# Mutations in a minibinder against a putative bacterial O-methyltransferase

Target, a putative O-methyltransferase from bacteria: MLNLLQLKEGYRYNSDSLLLYDFISTLNPKGKLLDVGCGCGILGLLLKRDFPSLHVSLLDIQAKNCEIAHANALANHLSIESFTCKDFLEVKFEEKFDHIISNPPFYHQGGVKSEKDTLSLSRHSSALPFEAFAKKVSKTLSNRGYFTFCYDAKQLDMLMHALLSNGLNVENLCFVHPKIDKEASLVLVCARKNSKSLCRIHAPLLMCEEEQFTKRVKAIFEKSKTKSLEWMD

Starting binder, 85 residues: MDFVKEFQKAKTPKERAKVLRKMLKELRKKNKKVYKDDKEKREEGEIRPDDLEKRIKEFEKTGSARLARLVFAVLFIMLAALKSQ

Folding the sequences together gives this model.
Amino acid sequence: MLNLLQLKEGYRYNSDSLLLYDFISTLNPKGKLLDVGCGCGILGLLLKRDFPSLHVSLLDIQAKNCEIAHANALANHLSIESFTCKDFLEVKFEEKFDHIISNPPFYHQGGVKSEKDTLSLSRHSSALPFEAFAKKVSKTLSNRGYFTFCYDAKQLDMLMHALLSNGLNVENLCFVHPKIDKEASLVLVCARKNSKSLCRIHAPLLMCEEEQFTKRVKAIFEKSKTKSLEWMD
Amino acid sequence: MDFVKEFQKAKTPKERAKVLRKMLKELRKKNKKVYKDDKEKREEGEIRPDDLEKRIKEFEKTGSARLARLVFAVLFIMLAALKSQ
């Protein structure tokens, strides 16, 4: 059982991270792994629990998240190589990583903006945030290292362009649908630096059928064996 | 019993350290009770006393608010994990 502290005001359901955790696990990851935008650390900590030989590092721009991720690692007896509280785009890494993983925030180009959203986005919407992210990932990966992430499925064309323009060859895709007759909302992507392998498009992952989680999704959630604890600051 | 409120009310490093040590004592007590028949799990669930005690001593020396929050969060998580057993 992995017991995770999460802030009440920042609390969010981690289903996307659990799906991504299962997807990454199929790679049988080894070596050095960096979790970018780690939040409470759920994704990187789950992988460290299940793959103890990994050298896992956690990174988040928010100091509060790094503190929470550190406490979670200690309380669950998981040895983490580093906790970095900085903007990933600005960090100068002294080492390369065999795996970079992320459940990043979704940015919507040209959407209608409220006054609150405009103030928040204007500091971070200077241009093409995923393209800059992919470029930094490519520079930080070892040769033939993996970038595995989830994102808004509706932005697939932009994702493919940014990845391929930076030498990140897409090897695996999995589309996540709310139900069988609904459009994919999320895509799970595994790309590999300097690879020439063809892309495998996995069978779709359906979240729900007949008003409950599918057997596949229930199995993923059971495998994760996580319990969330709320903290009021 | 409500360690969150006790920790929020503690104004000095000495007062905060007292709350952290009270939490550590409760953790050791509950760990023994929950795992009384499993020495290996009891020793795992009892964070090496040196690690948490050492961090509390470091907090007392430095007054580091970040260190105090870290130790409190770890103790909080571990106490909550034992209650679910």

Nothing was measured in the laboratory: every structure and every outcome described here was a computed prediction.

## R69N and M78R

The first mutant changed two residues in the binder's fourth helix. R69 had formed a salt bridge with target E67, and M78 had rested against target A75. The mutations were predicted to leave the binder with a looser hold than that of the parent, meaning the best design so far, which here was the starting binder.

R78 still reached target A75, but N69 found no lasting partner. Asparagine is short and uncharged, so the lost salt bridge was a likely cause, although the new charge at position 78 may have contributed. The parent was kept.

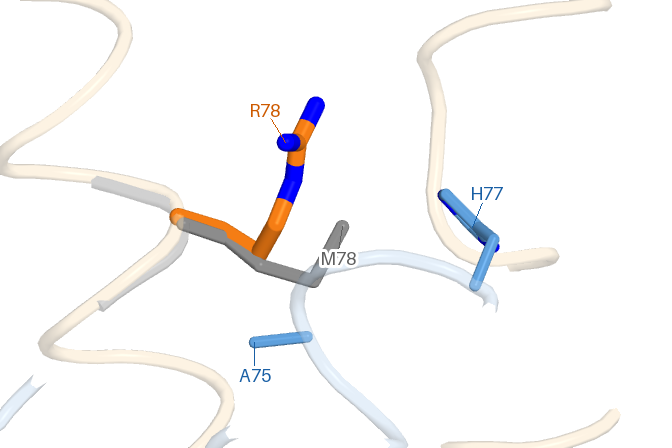
M78R is shown near target A75 and H77, with the old side chain in gray, the new one in orange and the target's residues in blue. Throughout, dashed lines are the polar contacts of just the one model drawn; the description keeps to bonds found in a majority of the models.

## F72P and I77M

In the same binder helix, F72 lay against target W231. Binder I77 sat among target N3, L5 and L229 in strands and A71, N72 and A75 in a helix. With F72P and I77M, the complex was expected to form far less readily.

The mutant could not be placed reliably on the target. Proline lacks the backbone hydrogen that a helix needs, and flexible methionine may have filled the site of I77 poorly. Either could explain the loss, and both were discarded.

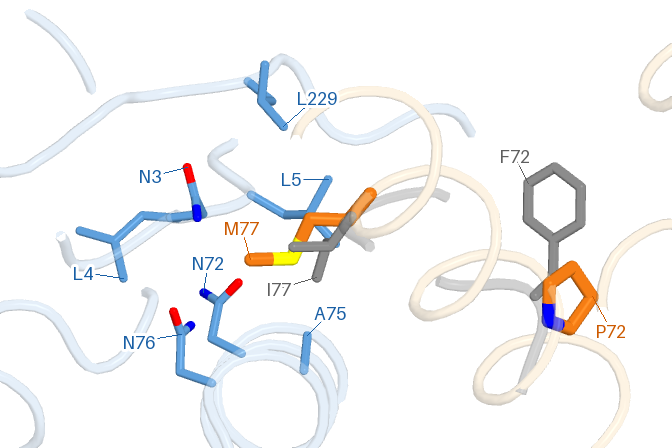
I77M and F72P are shown with target residues including N3, L5, N72, A75 and L229.

## L70Y and V74I

Binder L70 touched target H70, A71 and L74. One turn further along the fourth helix, binder V74 touched target A71, L74 and A75. The mutant combining L70Y and V74I was predicted to bind far more loosely than the parent.

No dependable binding arrangement emerged. Both mutations added bulk where two helices met, so crowding was a plausible reason, though their effects could not be separated. The parent stayed.

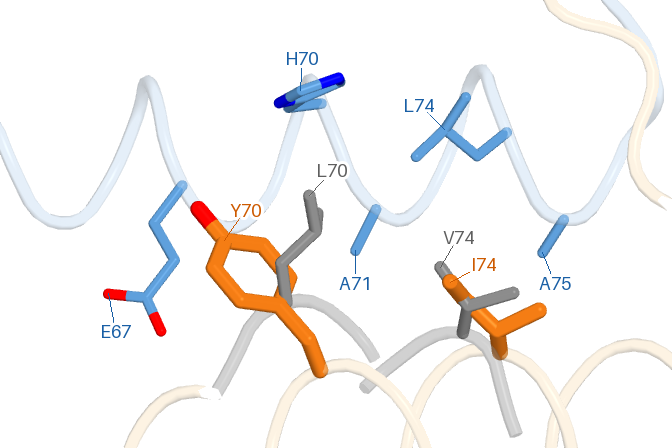
L70Y and V74I are shown against target E67, H70, A71, L74 and A75.

## F76K and A81Y

Also in the fourth helix, binder F76 contacted target L5 and W231, while binder A81 contacted target N3. Carrying F76K and A81Y, the binder formed a weaker predicted interaction than the parent did.

K76 kept target L5 and hydrogen-bonded to the backbone of target E230, but no longer met W231. Y81 only grazed target N3, and binder I77 lost target N3 and L229. Elsewhere, binder Q8, Y35 and I47 gained contacts with target D233, H77 and L74, respectively. These gains apparently did not make up for the disturbed central packing, and the mutant was dropped.

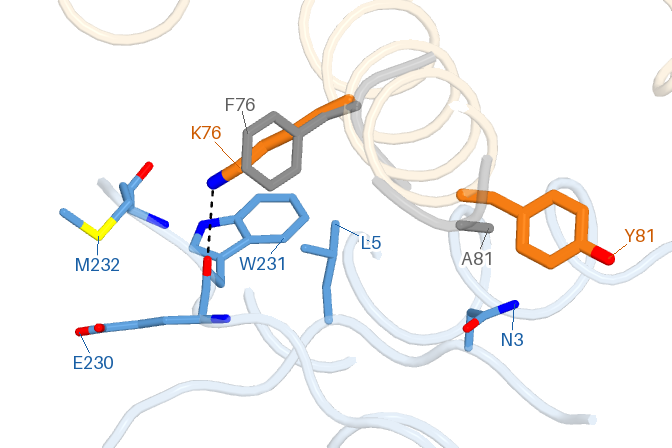
F76K and A81Y are shown with target N3, L5, E230, W231 and M232.

## R48G and L70M

R48, in a binder loop, only brushed target H77, whereas binder L70 lay on the target helix at H70, A71 and L74. Compared with the parent, the mutant with R48G and L70M ranked about equally for predicted binding.

G48 made no persistent contact. M70 kept target H70 and A71 and exchanged L74 for E67. Binder E46 and I47 now touched target H77 and L74, and binder Q8 hydrogen-bonded to the backbone of target M232. Methionine, nonpolar and close to leucine in size, seemed an acceptable substitute. With no clear gain, the parent was retained.

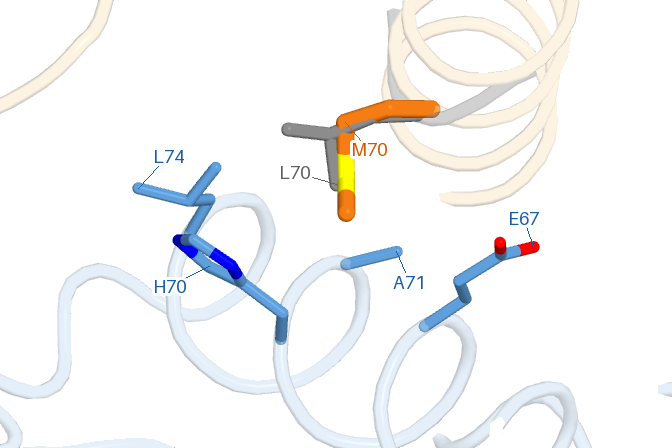
L70M is shown beside target E67, H70, A71 and L74.

## A73V and A81T

Two alanines in the binder's fourth helix were replaced: A73, which faced target W231, and A81, which faced target N3. With A73V and A81T, predicted affinity fell sharply.

The modelled complex had no trustworthy arrangement. Valine and threonine both branch at the beta carbon, next to the backbone, and suit a helix less well than alanine. That shape may have strained the helix or its fit to the target. Neither mutation was kept.

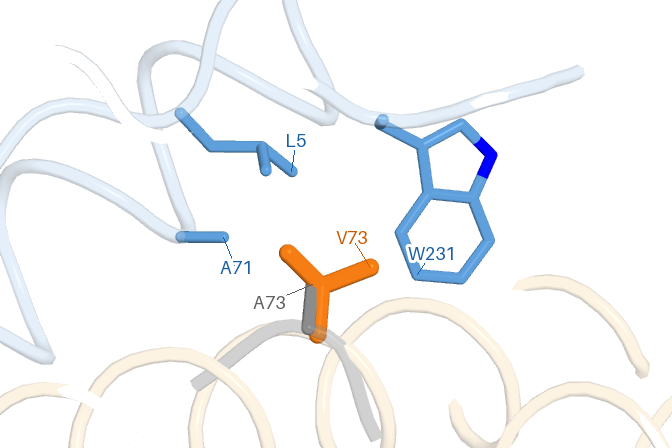
A73V is shown near target L5, A71 and W231.

## R16Q and R21Y

R16 and R21 belonged to the binder's second helix, and neither was in regular contact with the target. R16Q and R21Y together left the binder's predicted hold far tighter than the parent's.

Q16 and Y21 did not engage the target either. The new contacts came from a binder loop: E44 met target S79, while I47 settled against target L74 and formed a backbone hydrogen bond with target H77. The mutations may have altered the binder's own packing or charge balance and so positioned this loop, but the contacts did not reveal how, or which mutation mattered. This mutant became the parent.

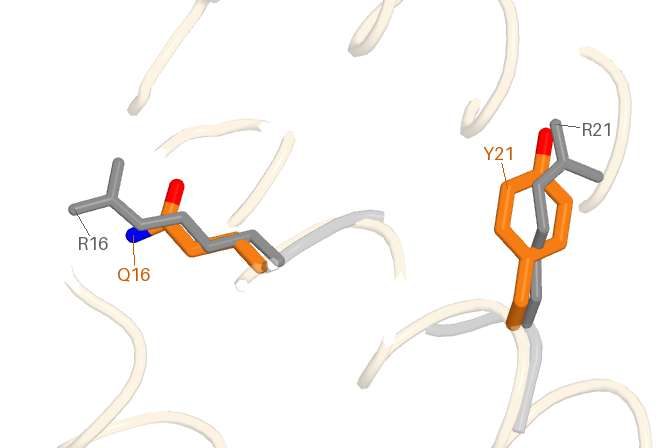
R16Q and R21Y are shown, with no target residue close enough to be drawn.

## L70V and V74L

In the new parent, binder L70 still covered target H70, A71 and L74, and binder V74 covered target A71, L74 and A75. Once their side chains were swapped by L70V and V74L, the complex was expected to form far less readily.

No reliable placement was found, even though the binder's composition was unchanged. Shape therefore seemed to matter beyond hydrophobicity. Both mutants that enlarged binder V74 had fared badly, suggesting little room beside the target's alanines, although each had also altered binder L70. The swap was discarded.

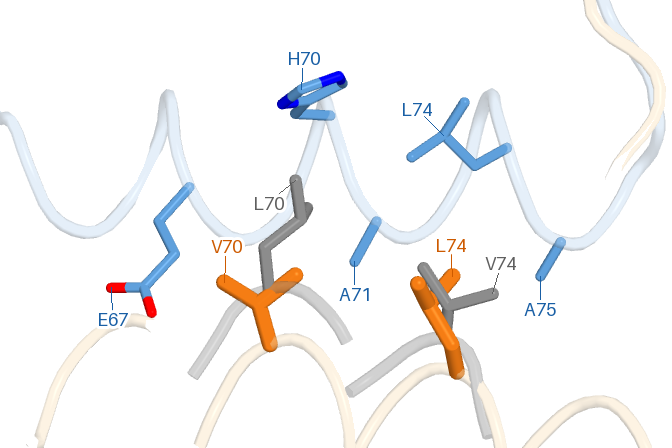
V74L and L70V are shown against target E67, H70, A71, L74 and A75.

## A73V and F76M

In this parent, binder A73 touched target W231 and binder F76 touched target L5. The mutant with A73V and F76M was predicted to bind far more loosely.

Again, the binder took up no convincing position. A73V had now appeared in two severe losses, which cast suspicion on valine there. It was never tested alone, however, and removing the aromatic ring at position 76 could also have been costly. The parent was unchanged.

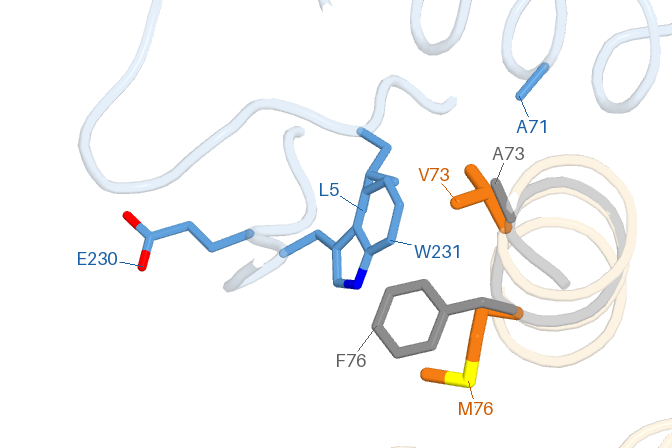
A73V and F76M are shown with target L5, A71, E230 and W231.

## E46D and F72M

Binder E46, in the loop, made only glancing contact with target H77, while binder F72 leaned on target W231. Carrying E46D and F72M, the binder formed a far weaker modelled interaction than the parent did.

D46 still grazed target H77, M72 still touched target W231, and binder V4 also reached that tryptophan. These contacts did not explain so large a loss. Methionine may have been a poorer partner for tryptophan than an aromatic ring was. The mutant was set aside.

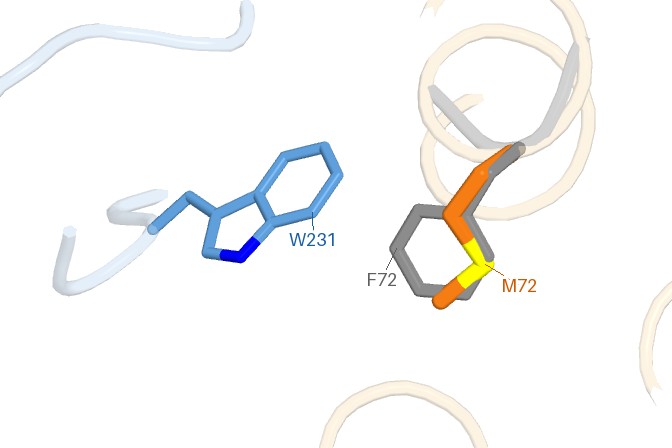
F72M is shown next to target W231.

## Q8R and A73L

Q8, in the binder's first helix, just reached target M232, and binder A73 contacted target W231. Benchmarked against the parent, the mutant with Q8R and A73L ranked higher for predicted binding.

R8 hydrogen-bonded to the backbone of target M232. L73 kept target W231 and extended to L5, E67 and A71. Binder F76 regained its contact with target W231, although binder R66 lost a salt bridge with target E67.

Leucine suits helices and branches farther from the backbone than valine, so it may have filled space between the target's strand and helix that valine could not use. The longer arginine may have secured the edge of the site. The credit could not be divided, and both mutations passed into the new parent.

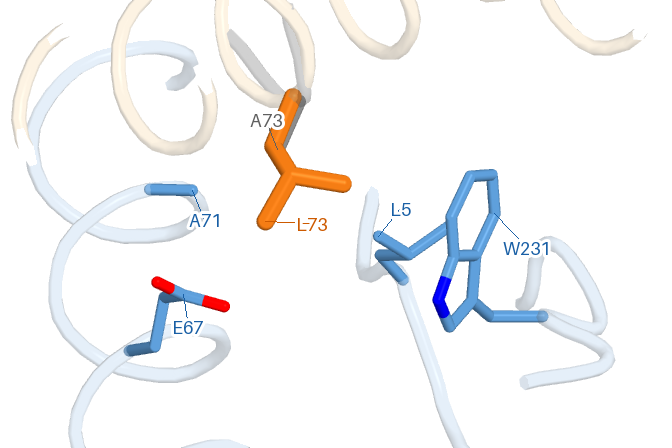
A73L is shown among target L5, E67, A71 and W231.

## R48Y and R66K

Binder R48 had no stable target contact in this parent, and binder R66, in the fourth helix, only skimmed target E67. When the binder was modified by R48Y and R66K, its predicted affinity fell.

K66 likewise skimmed target E67, and Y48 lay against target H77. However, binder E44 lost target S79, and binder I47 lost both its packing on target L74 and its hydrogen bond to H77. The tyrosine may have won its contact by displacing the rest of the loop. The parent was kept.

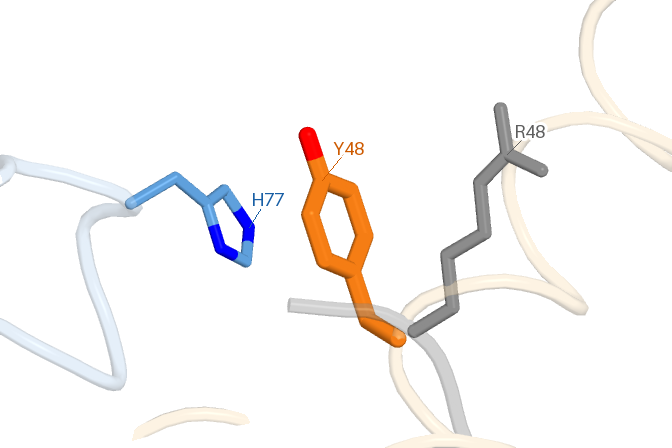
R48Y is shown beside target H77.

## I47F and R48Y

Binder I47 rested on target L74 and hydrogen-bonded through the backbone to target H77, while its neighbor R48 had no steady partner. I47F and R48Y loosened the predicted hold relative to the parent.

Y48 again met target H77, but F47 stayed clear of the target and binder E44 lost target S79. A new contact between binder R55 and target L74 apparently did not compensate. Since the loop contacts had also vanished with isoleucine in place, phenylalanine could not be singled out. Both mutations were dropped.

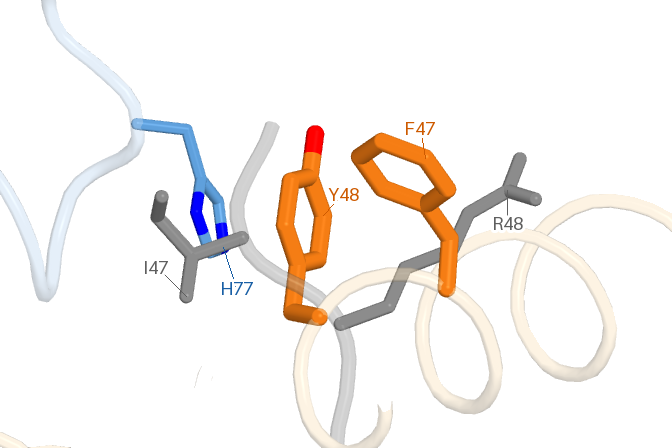
I47F and R48Y are shown near target H77, with the old binder laid onto the new pose.

## R48Y and V71I

Neither R48 in the binder's loop nor V71 in its fourth helix consistently touched the target. With R48Y and V71I, the complex was expected to form less readily than the parent's.

I71 remained out of contact. Y48 touched target H77, and binder E44 and I47 once more lost their partners. The same pattern with a different companion mutation pointed toward the tyrosine. The parent stayed.

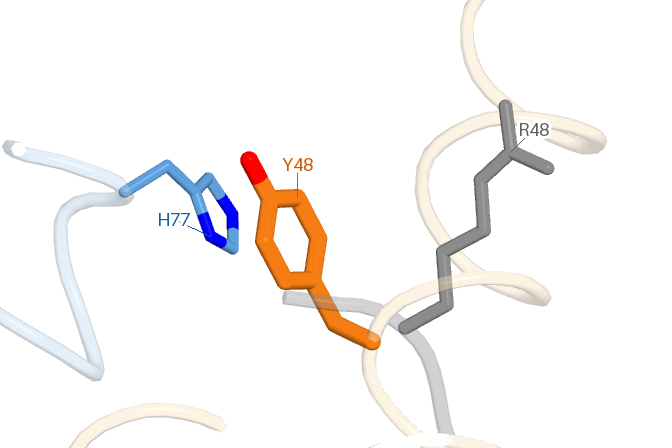
R48Y is shown with target H77.

## E40K and R48Y

Binder E40 and R48 were both loop residues without lasting target contacts. The mutant joining the charge reversal E40K to R48Y was predicted to bind more loosely than the parent.

K40 found no partner. Y48 met target H77 and binder R55 met target L74, while the contacts of binder E44 and I47 disappeared. Every mutant containing R48Y had lost these contacts, making tyrosine the probable common cause, though it was never tested alone. This mutant was also discarded.

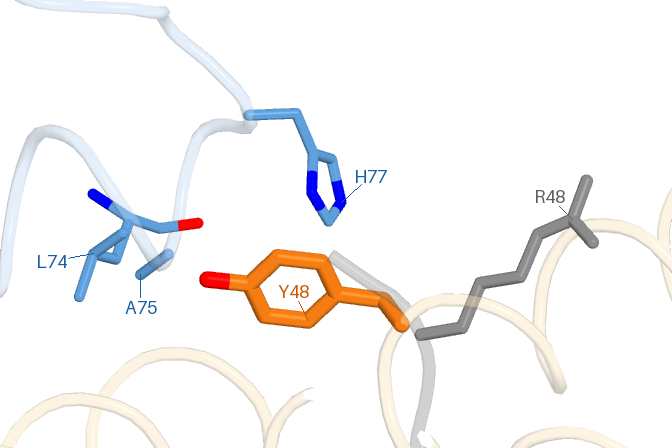
R48Y is shown near target L74, A75 and H77.

## R55E and F76W

R55, in the binder's third helix, lightly touched target L74, and binder F76 sat against target L5 and W231. Carrying R55E and F76W, the binder formed a weaker predicted interaction than the parent did.

W76 kept both partners and added target L229. E55 had no stable contact, and binder E44 lost target S79. The reversed charge may have unsettled the binder's loop, or the larger ring may have shifted the fit, but the contacts did not distinguish these possibilities. The parent was retained.

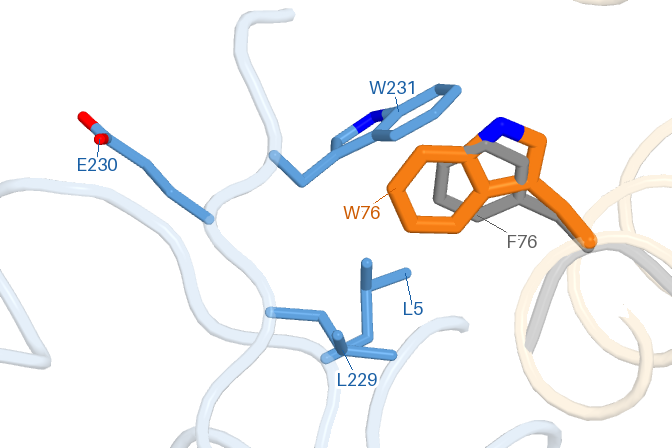
F76W is shown with target L5, L229, E230 and W231.

## The final design

The best design carried Q8R, R16Q, R21Y and A73L. It ranked far above the starting binder for predicted binding, and its interface was modelled with confidence.

Final binder: MDFVKEFRKAKTPKEQAKVLYKMLKELRKKNKKVYKDDKEKREEGEIRPDDLEKRIKEFEKTGSARLARLVFLVLFIMLAALKSQ

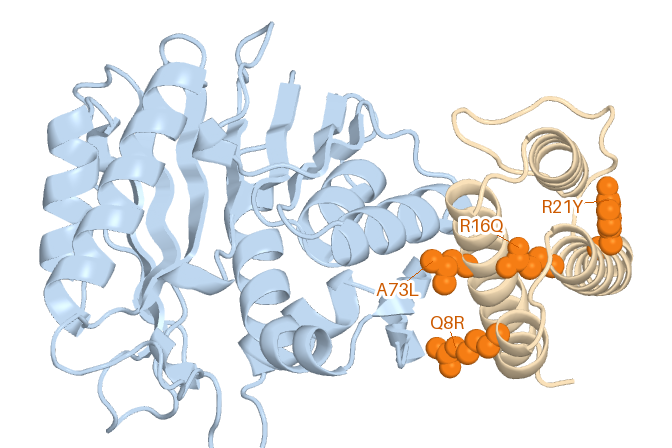
The whole final complex is shown with the target in pale blue, the binder in pale orange and the side chains that differ from the start as orange spheres.

## What this target wants from a binder

The predictions favored a largely nonpolar face on the binder's fourth helix, with each preference inferred from paired mutations. Against the target helix bearing H70, A71, L74 and A75, they favored leucine or methionine at binder position 70, compact valine at 74 and methionine at 78. Around target L5 and W231, they favored phenylalanine at binder positions 72 and 76 and leucine at 73. Binder I77 spanned the target's strand and helix, while the small binder residues A80 and A81 met target L229 and N3.

At the edges, the favored design paired binder R69 with target E67 and binder R8 with the backbone of target M232. Binder V4 touched target W231, and binder E44 and I47 held the loop against target S79, L74 and H77. Q16 and Y21, away from the interface, accompanied the largest predicted gain and were worth keeping together.

The predictions argued against proline in the binding helix, valine at binder position 73, larger residues at 74 or 81, replacing either phenylalanine, and removing the charge at 69. They also disfavored tyrosine at binder position 48, where a new contact repeatedly came with the loss of the loop's existing ones.